# Redesigning a minibinder against a bacterial polyketide cyclase

The target is a bacterial polyketide cyclase, possibly a single domain of it.

Target sequence: MSTPRHIGISIACSLERAYALLAPPEHFPLWASGLAGALRRAGDGWLADTPHGAMPVRFSPLNDYGVLDHWLSPPGQAEVYIPLRLLARDDGCELVLTLFRPPGVDDARFEADAAWMARDLAAAKAWLESQPAS

Starting minibinder: KKYGYVFPDEFYEILVEQQRFLIEDMSPEEAADFLRRRIAMLERLIEEGDDPGYVRMVRFLLAVARRVLREHEEEQQ

Predicted complex (target, then binder):
Amino acid sequence: MSTPRHIGISIACSLERAYALLAPPEHFPLWASGLAGALRRAGDGWLADTPHGAMPVRFSPLNDYGVLDHWLSPPGQAEVYIPLRLLARDDGCELVLTLFRPPGVDDARFEADAAWMARDLAAAKAWLESQPAS
Amino acid sequence: KKYGYVFPDEFYEILVEQQRFLIEDMSPEEAADFLRRRIAMLERLIEEGDDPGYVRMVRFLLAVARRVLREHEEEQQ
């Protein structure tokens, strides 16, 4: 039983605004590096362009709780659950990603994955904070 | 407002760096092929797009991909 990593970043915008900007699947490529090329609708789902081919992506339904969970199906691998949540704060919100260690992944690879996710959260912060206030 | 997406230069550089990182583990040919496929898909999304805000977002992503491919090809010279 390995300890997960909880990776967070503070964003200077309300939870409601952050959710509105982050929840549409079409906006994920602006910050999520694994999806950074493009995300397109295909039938009843979504496909991301990745170095290893098309990857199905499933998103949590729209909700009022700041849940941005998504699931990635990399070719030839088990589905990967990415918990992603917004937490309200007095002066903005906190965006939190939980990274679970996959079976057989060593410390160096897990640290690299965590660093990758932290860069993604920094991109999300940069994008959200650069949008004009309404 | 009909659209409100802005993409400052510093955000553009962040995405370029993300793409450099993404292709770092690929062979030169794999990276070029991936970036060319990505560019083709983004060009198609622009052609098919109905919403000006969406199209502007995809043009931004396209600019990032083109920058990374150009740098990659120059490094292979």
């Amino acid at each position: 039983m390995s300890t997960p990593r909880h990776i967070g970043i503070s964003i200077a915008c309300s939870l409601e605004r952050a959710y509105a900007l982050l929840a549409p699947p079409e906006h994920f490529p602006l910050w999520a590096s694994g999806l950074a090329g493009a995300l397109r609708r295909a039938g009843d789902g979504w496909l991301a362009d990745t170095p290893h081919g098309a990857m199905p992506v499933r998103f949590s339904p729209l909700n009022d709780y700041g849940v941005l969970d998504h699931w990635l199906s990399p070719p030839g691998q088990a589905e990967v659950y990415i918990p992603l949540r917004l937490l309200a704060r007095d002066d903005g919100c906190e965006l939190v990603l939980t990274l679970f260690r996959p079976p057989g992944v060593d410390d160096a690879r897990f640290e690299a994955d965590a660093a990758w996710m932290a860069r993604d959260l920094a991109a999300a912060k940069a994008w959200l904070e650069s949008q004009p206030a309404s | 407002k009909k659209y409100g997406y802005v993409f400052p230069d510093e955000f553009y550089e962040i995405l370029v760096e993300q793409q450099r990182f993404l292709i770092e583990d690929m062979s030169p040919e794999e990276a070029a092929d991936f970036l060319r496929r990505r560019i083709a898909m983004l060009e198609r999304l622009i052609e098919e797009g109905d919403d000006p805000g969406y199209v502007r977002m995809v043009r931004f992503l396209l600019a990032v991909a083109r920058r990374v491919l150009r740098e990659h090809e120059e490094e292979q010279q």

All structures and changes in binding described here are computed, and none is measured.

## Round 1: R38→Y

In the binder's second helix, R38 lies against target G37 and hydrogen-bonds to the backbone of target D49. As a result of R38→Y, much predicted affinity is lost, and the starting sequence remains the working design.

Tyrosine touches target G37 and A38 but makes no bond to D49, and binder F11 and M41 each lose a contact. A rigid ring probably fits this site less well than arginine's long, flexible chain.

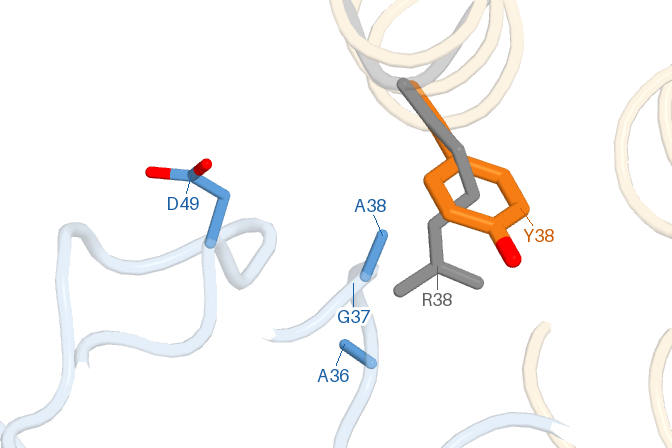
R38→Y near target G37, A38 and D49, with the old side chain in gray, the new one in orange and target residues in blue. Each close-up shows one of several predicted models, with close polar atoms joined by dashes; the discussion ignores those that don't recur across predictions.

## Round 2: F11→L

F11, in the binder's first helix, rests on target L30, A123 and W127. With F11→L, predicted affinity improves, and this variant becomes the working design.

Leucine gives up L30 but keeps A123 and W127. Binder E10 and I14 now reach target A126 and A122, and the backbone of binder V6 gains a hydrogen bond to W127. The smaller hydrophobic side chain may let the binder settle closer to this target helix.

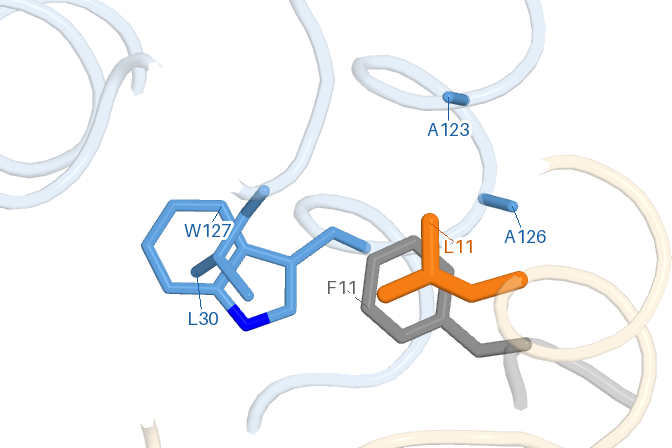
F11→L beside target L30, A123, A126 and W127.

## Round 3: F34→P

F34, in the binder's second helix, covers target loop residues T50 and P51. Following F34→P, predicted binding is reduced, so phenylalanine stays.

Proline touches only P51, and the bond from binder V6 to target W127 disappears. Proline offers less surface and lacks the amide hydrogen used in helical bonding, so both poorer packing and a disturbed helix are plausible causes.

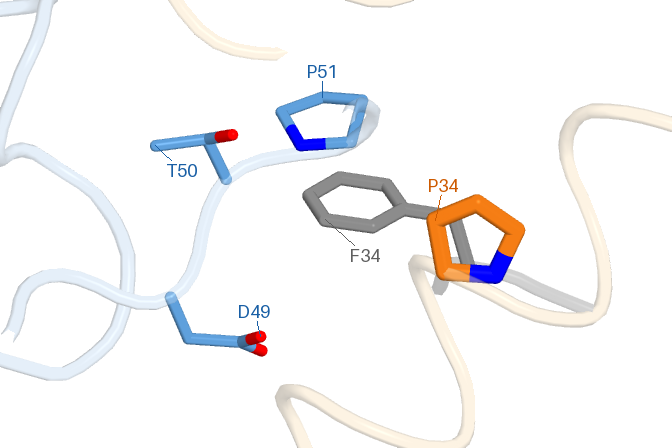
F34→P beside target D49, T50 and P51.

## Round 4: P8→R/I14→V

Binder P8, in the loop before the first helix, meets target S130, while binder I14 sits against target A122 and A123. The pair P8→R/I14→V causes a large loss of predicted affinity and is discarded.

The variant cannot be placed reliably on the target, so its contacts are unknown. Removing proline may loosen the loop, and valine may leave a gap, but their effects cannot be separated.

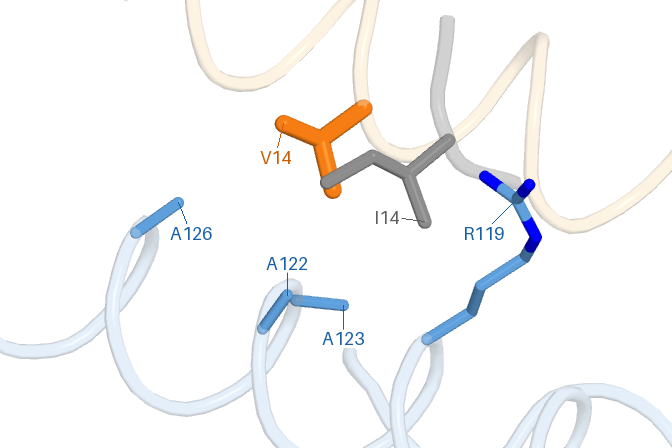
I14→V with target R119, A122, A123 and A126.

## Round 5: Q18→L/F21→R

In the binder's first helix, Q18 touches target S33 and hydrogen-bonds to target D120, and F21 leans on target W116. With Q18→L/F21→R, predicted affinity is roughly maintained, and the working design stands.

Leucine contacts S33 and target R119 but cannot bond to D120. Arginine still lies against W116, and binder E17 forms a salt bridge with R119. Either both changes are tolerated or their effects offset each other.

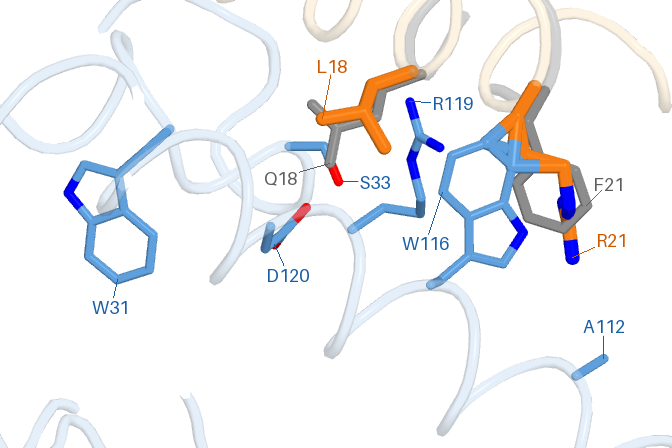
Q18→L/F21→R among target S33, W116, R119 and D120.

## Round 6: F7→W

F7, in the binder's opening loop, contacts target L30. Following F7→W, predicted binding is sharply reduced, and the change is dropped.

Tryptophan touches L30 too but gains no new partner, while neighboring binder V6 loses its backbone bond to target W127. The larger ring may displace the loop, although these contacts hardly explain so large an effect.

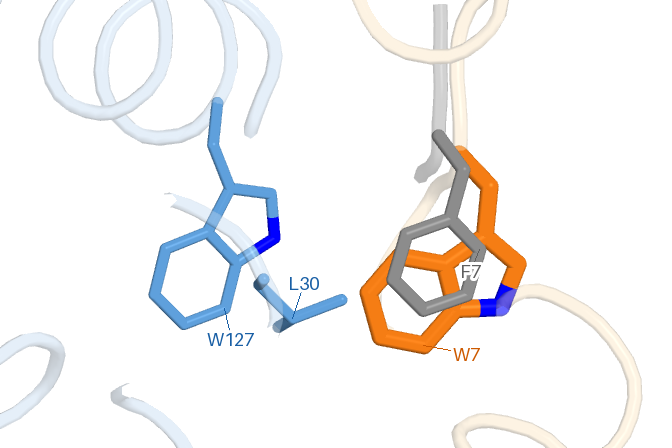
F7→W beside target L30 and W127.

## Round 7: Y5→E/E10→D

Y5, in the same binder loop, nestles against target L21, H27 and W127. Binder E10 touches target A126. As a result of Y5→E/E10→D, predicted affinity falls steeply, and neither change is kept.

Glutamate has a backbone bond to target Q131 but none of the ring's packing, and the shorter aspartate only grazes A126. Binder V6 and I14 also lose contacts. A carboxylate is probably a poor substitute in a largely hydrophobic site, though either change could contribute.

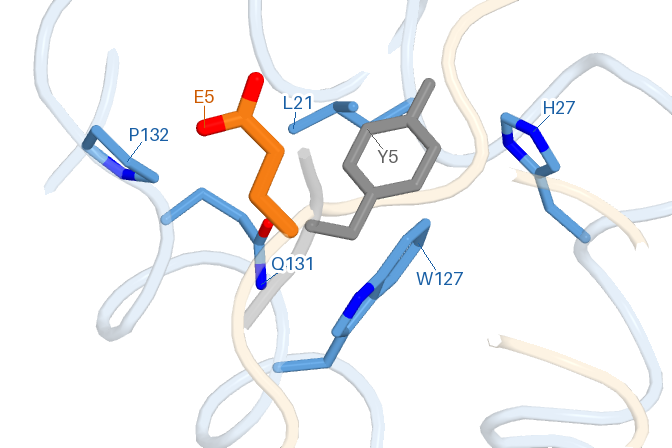
Y5→E near target L21, H27, W127 and Q131.

## Round 8: V6→L/L42→V

Binder V6 bonds through its backbone to target W127 and Q131 and touches target S130 and P132. L42, in the binder's second helix, just brushes target A38. With V6→L/L42→V, predicted affinity improves, and both changes enter the working design.

L6 keeps the backbone bonds and P132 but leaves S130. V42 now meets target G37, as does binder L61. Since glycine has no side chain, a shorter residue opposite it may allow a closer approach, but the gain belongs to the pair.

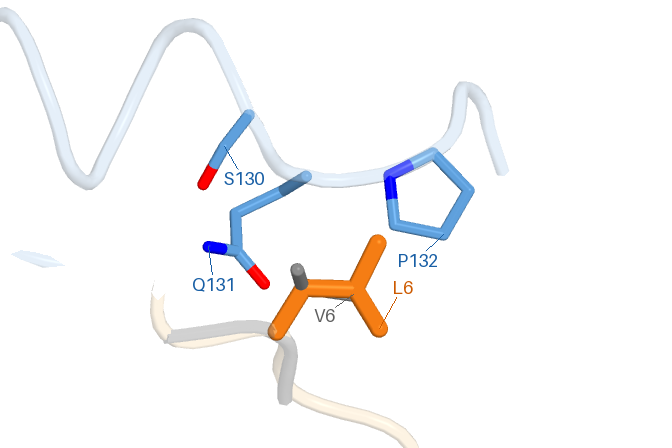
V6→L beside target S130, Q131 and P132.

## Round 9: I14→V/L45→F

Binder I14 contacts target A122 and A123, while L45, in the binder's second helix, skims target L39 and R40. Following I14→V/L45→F, predicted binding is greatly reduced, and the pair is rejected.

V14 trades A122 for target A126, and F45 meets target A38. Binder L6, E10 and L11 all lose interactions with the helix carrying A123, which suggests a shifted fit. Valine at 14 has now appeared in two much poorer variants, though never alone.

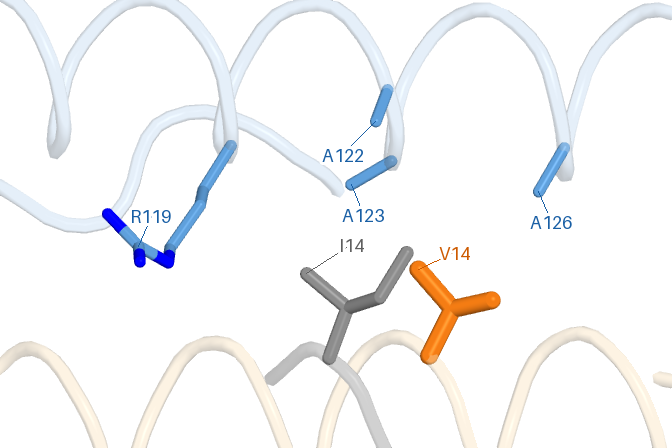
I14→V facing target R119, A122, A123 and A126.

## Round 10: Y5→W/Y54→K

Binder Y5 touches target L21, H27, W127 and Q131. Y54, in the binder's third helix, rests on target E26. As a result of Y5→W/Y54→K, predicted affinity declines, so both tyrosines remain.

W5 retains only H27 and W127, and binder L6 loses its bond to W127. K54 forms a salt bridge with E26, yet the pair still fares worse. Tryptophan may fit poorly, and an exposed salt bridge often adds little because water already satisfies both charges.

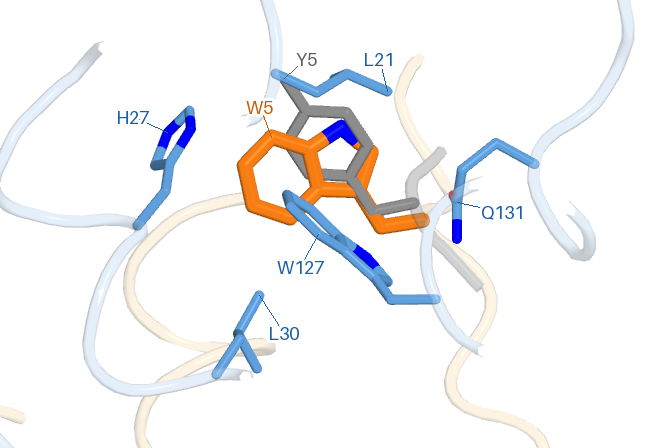
Y5→W among target L21, H27, W127 and Q131.

## Round 11: Q18→W/L22→Y

In the working design, binder Q18 hydrogen-bonds to target S33, R119, D120 and the backbone of W116. Binder L22 contacts target P51 and W116. With Q18→W/L22→Y, predicted affinity worsens greatly, and the variant is set aside.

W18 spreads from target W31 to A123 but makes none of those bonds, Y22 loses W116, and binder I14, F21 and L61 lose contacts. Leucine at 18 was tolerated in round 5, so crowding by the larger rings seems a likelier cause than the missing bonds alone.

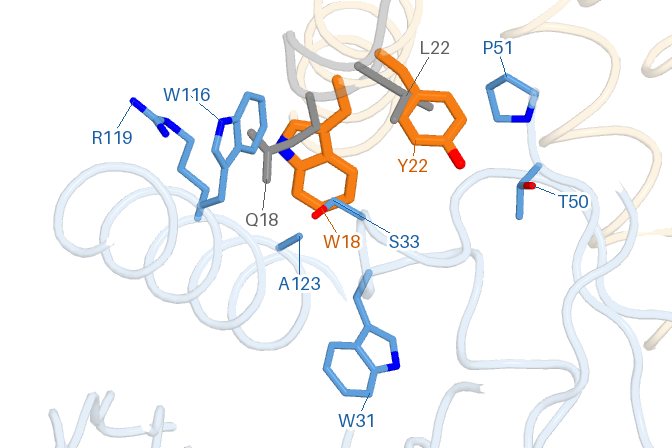
Q18→W/L22→Y among target W31, S33, P51, W116 and R119.

## Round 12: L6→F

Binder L6 touches target P132 and makes backbone bonds to target W127 and Q131. Following L6→F, predicted binding is weaker, and leucine is retained.

Phenylalanine keeps P132 and Q131, but the bond to W127 gives way to one with target S130. The ring may shift the loop without adding useful packing.

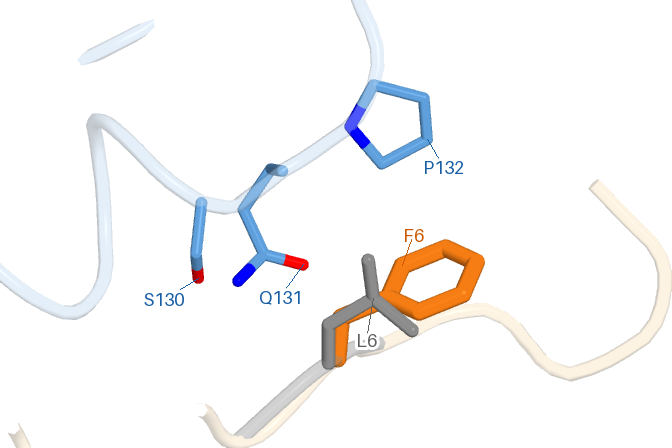
L6→F beside target S130, Q131 and P132.

## Round 13: L6→V/F21→R

Binder L6 again starts against target P132, and binder F21 lies on target W116 and R119. As a result of L6→V/F21→R, predicted affinity is gained, and this variant becomes the working design.

The restored valine keeps both backbone bonds and touches target S130 in place of P132. R21 preserves the W116 and R119 contacts, although it brings a positive charge close to R119. Arginine can lie favorably against a tryptophan ring, but the contacts do not clearly explain the gain or assign it to either change.

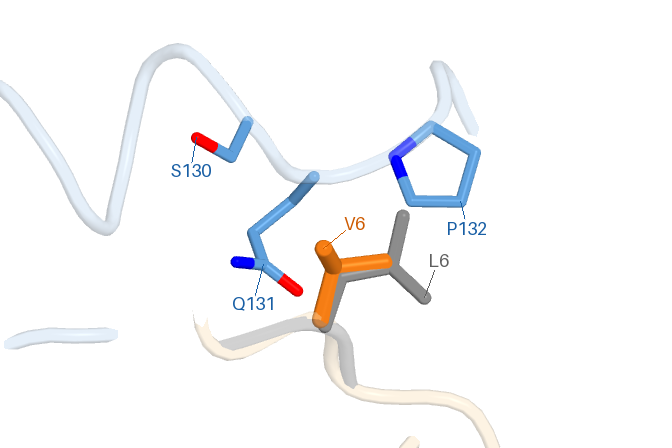
L6→V beside target S130, Q131 and P132.

## Round 14: V42→M

Binder V42 faces target G37. With V42→M, predicted affinity is essentially maintained, and valine stays.

Methionine makes the same contact, while binder R38 adds packing and a backbone hydrogen bond with target A36, to no evident benefit. A longer side chain seems acceptable here, perhaps because methionine can bend aside.

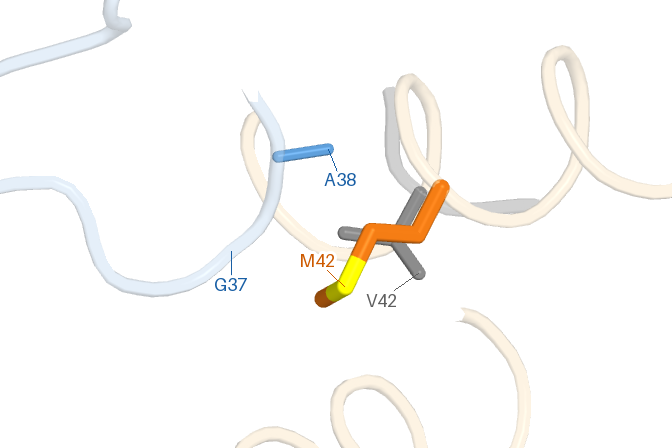
V42→M opposite target G37 and A38.

## Round 15: V6→E/I14→R

Binder V6 touches target S130 and bonds to target W127 and Q131. Binder I14 lies against target R119, A122 and A123. Following V6→E/I14→R, predicted binding drops markedly, and neither change is carried forward.

E6 bonds to S130 instead of W127. R14 keeps the alanines but leaves R119, binder E10 loses target A126, and binder Q18 loses its bonds to target W116 and R119. A long, charged side chain beside the alanines may disturb the helix packing, though glutamate could share the blame.

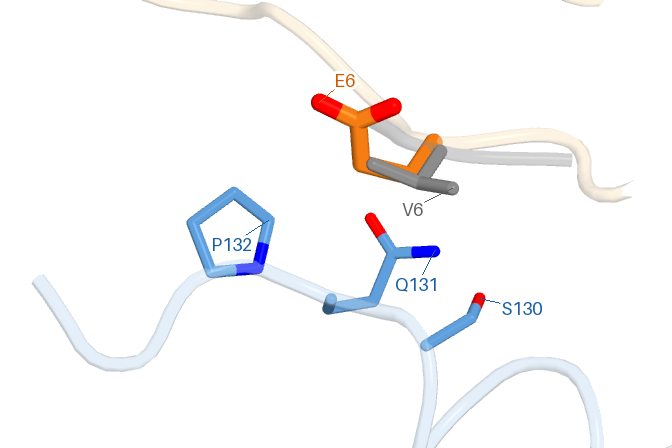
V6→E beside target S130, Q131 and P132.

## Round 16: Y5→F/M26→Y

Binder Y5 contacts target L21, H27, W127 and Q131, and M26, in the loop after the binder's first helix, touches target P51. After Y5→F/M26→Y, predicted affinity is neither gained nor lost, and the working design is unchanged.

F5 keeps all of tyrosine's partners, suggesting that the ring matters more than the hydroxyl. Y26 keeps P51 and adds target H52. The bonds from binder V6 to target W127 and binder R38 to target D49 both vanish, so their loss alone is unlikely to explain earlier declines.

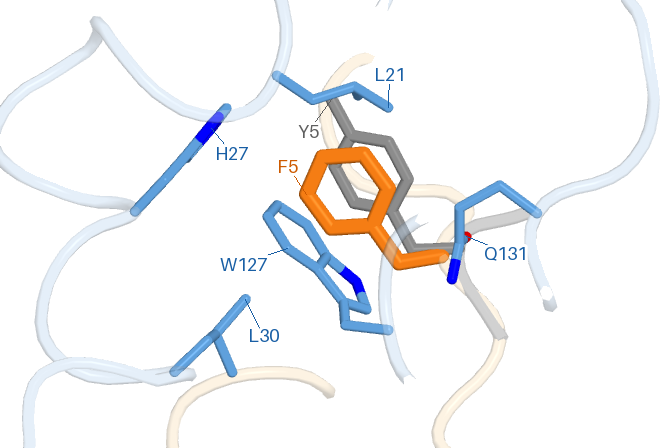
Y5→F among target L21, H27, W127 and Q131.

## Round 17: R37→H

R37, in the binder's second helix, forms a salt bridge with target D49. Following R37→H, predicted binding is about the same, and arginine is kept.

The shorter, mostly neutral histidine scarcely reaches D49, while binder R38 gains a bond to the backbone of target A36. The salt bridge probably contributes little, or the new bond compensates.

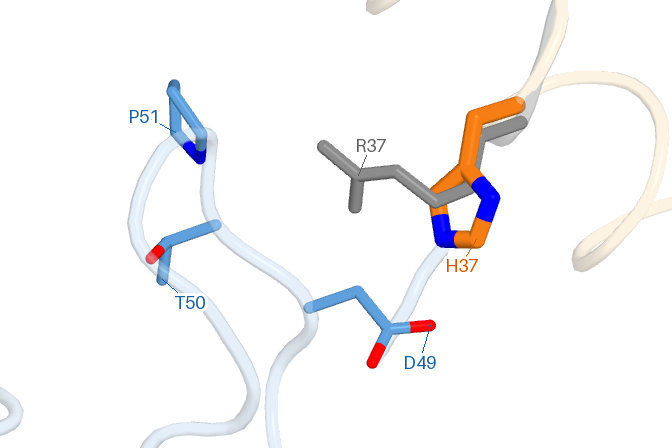
R37→H near target D49, T50 and P51.

## The final design

The best design comes from round 13. It differs from the start by F11→L/F21→R/L42→V, with position 6 returned to valine. Its interface is modelled with confidence, and it is predicted to bind far better than the starting design.

Final sequence: KKYGYVFPDELYEILVEQQRRLIEDMSPEEAADFLRRRIAMVERLIEEGDDPGYVRMVRFLLAVARRVLREHEEEQQ

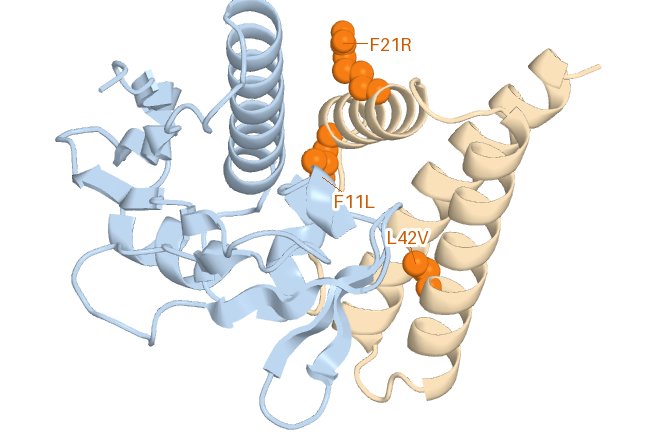
The final complex, with the target in pale blue, the binder in pale orange and side chains that differ from the start as orange spheres.

## What the predictions favor

Around target H27, L30 and W127, the predictions favor closely fitted hydrophobic side chains: tyrosine or phenylalanine at binder position 5, phenylalanine at 7, and leucine at 11, the only improvement isolated by a single change. Binder L15, M57, F60 and L61 also surround L30, though none is varied. Position 6 suits valine or leucine, with its backbone bonded to the target.

Along the target helix from W116 to A126, the favored binder residues are isoleucine at 14, glutamine at 18, arginine at 21 and leucine at 22, although this evidence comes from paired changes. Phenylalanine at binder position 34 covers target T50 and P51. Opposite target G37, position 38 prefers arginine to tyrosine, and 42 accepts valine or methionine.

The predictions argue against larger rings at binder positions 6 and 7 and proline at 34. Less certainly, they disfavor tryptophan at 5 or 18, acidic residues at 5 or 6, and valine or arginine at 14. Salt bridges to target E26 or D49 show no clear benefit, and side chains that fit the available space generally fare better than those that add bulk.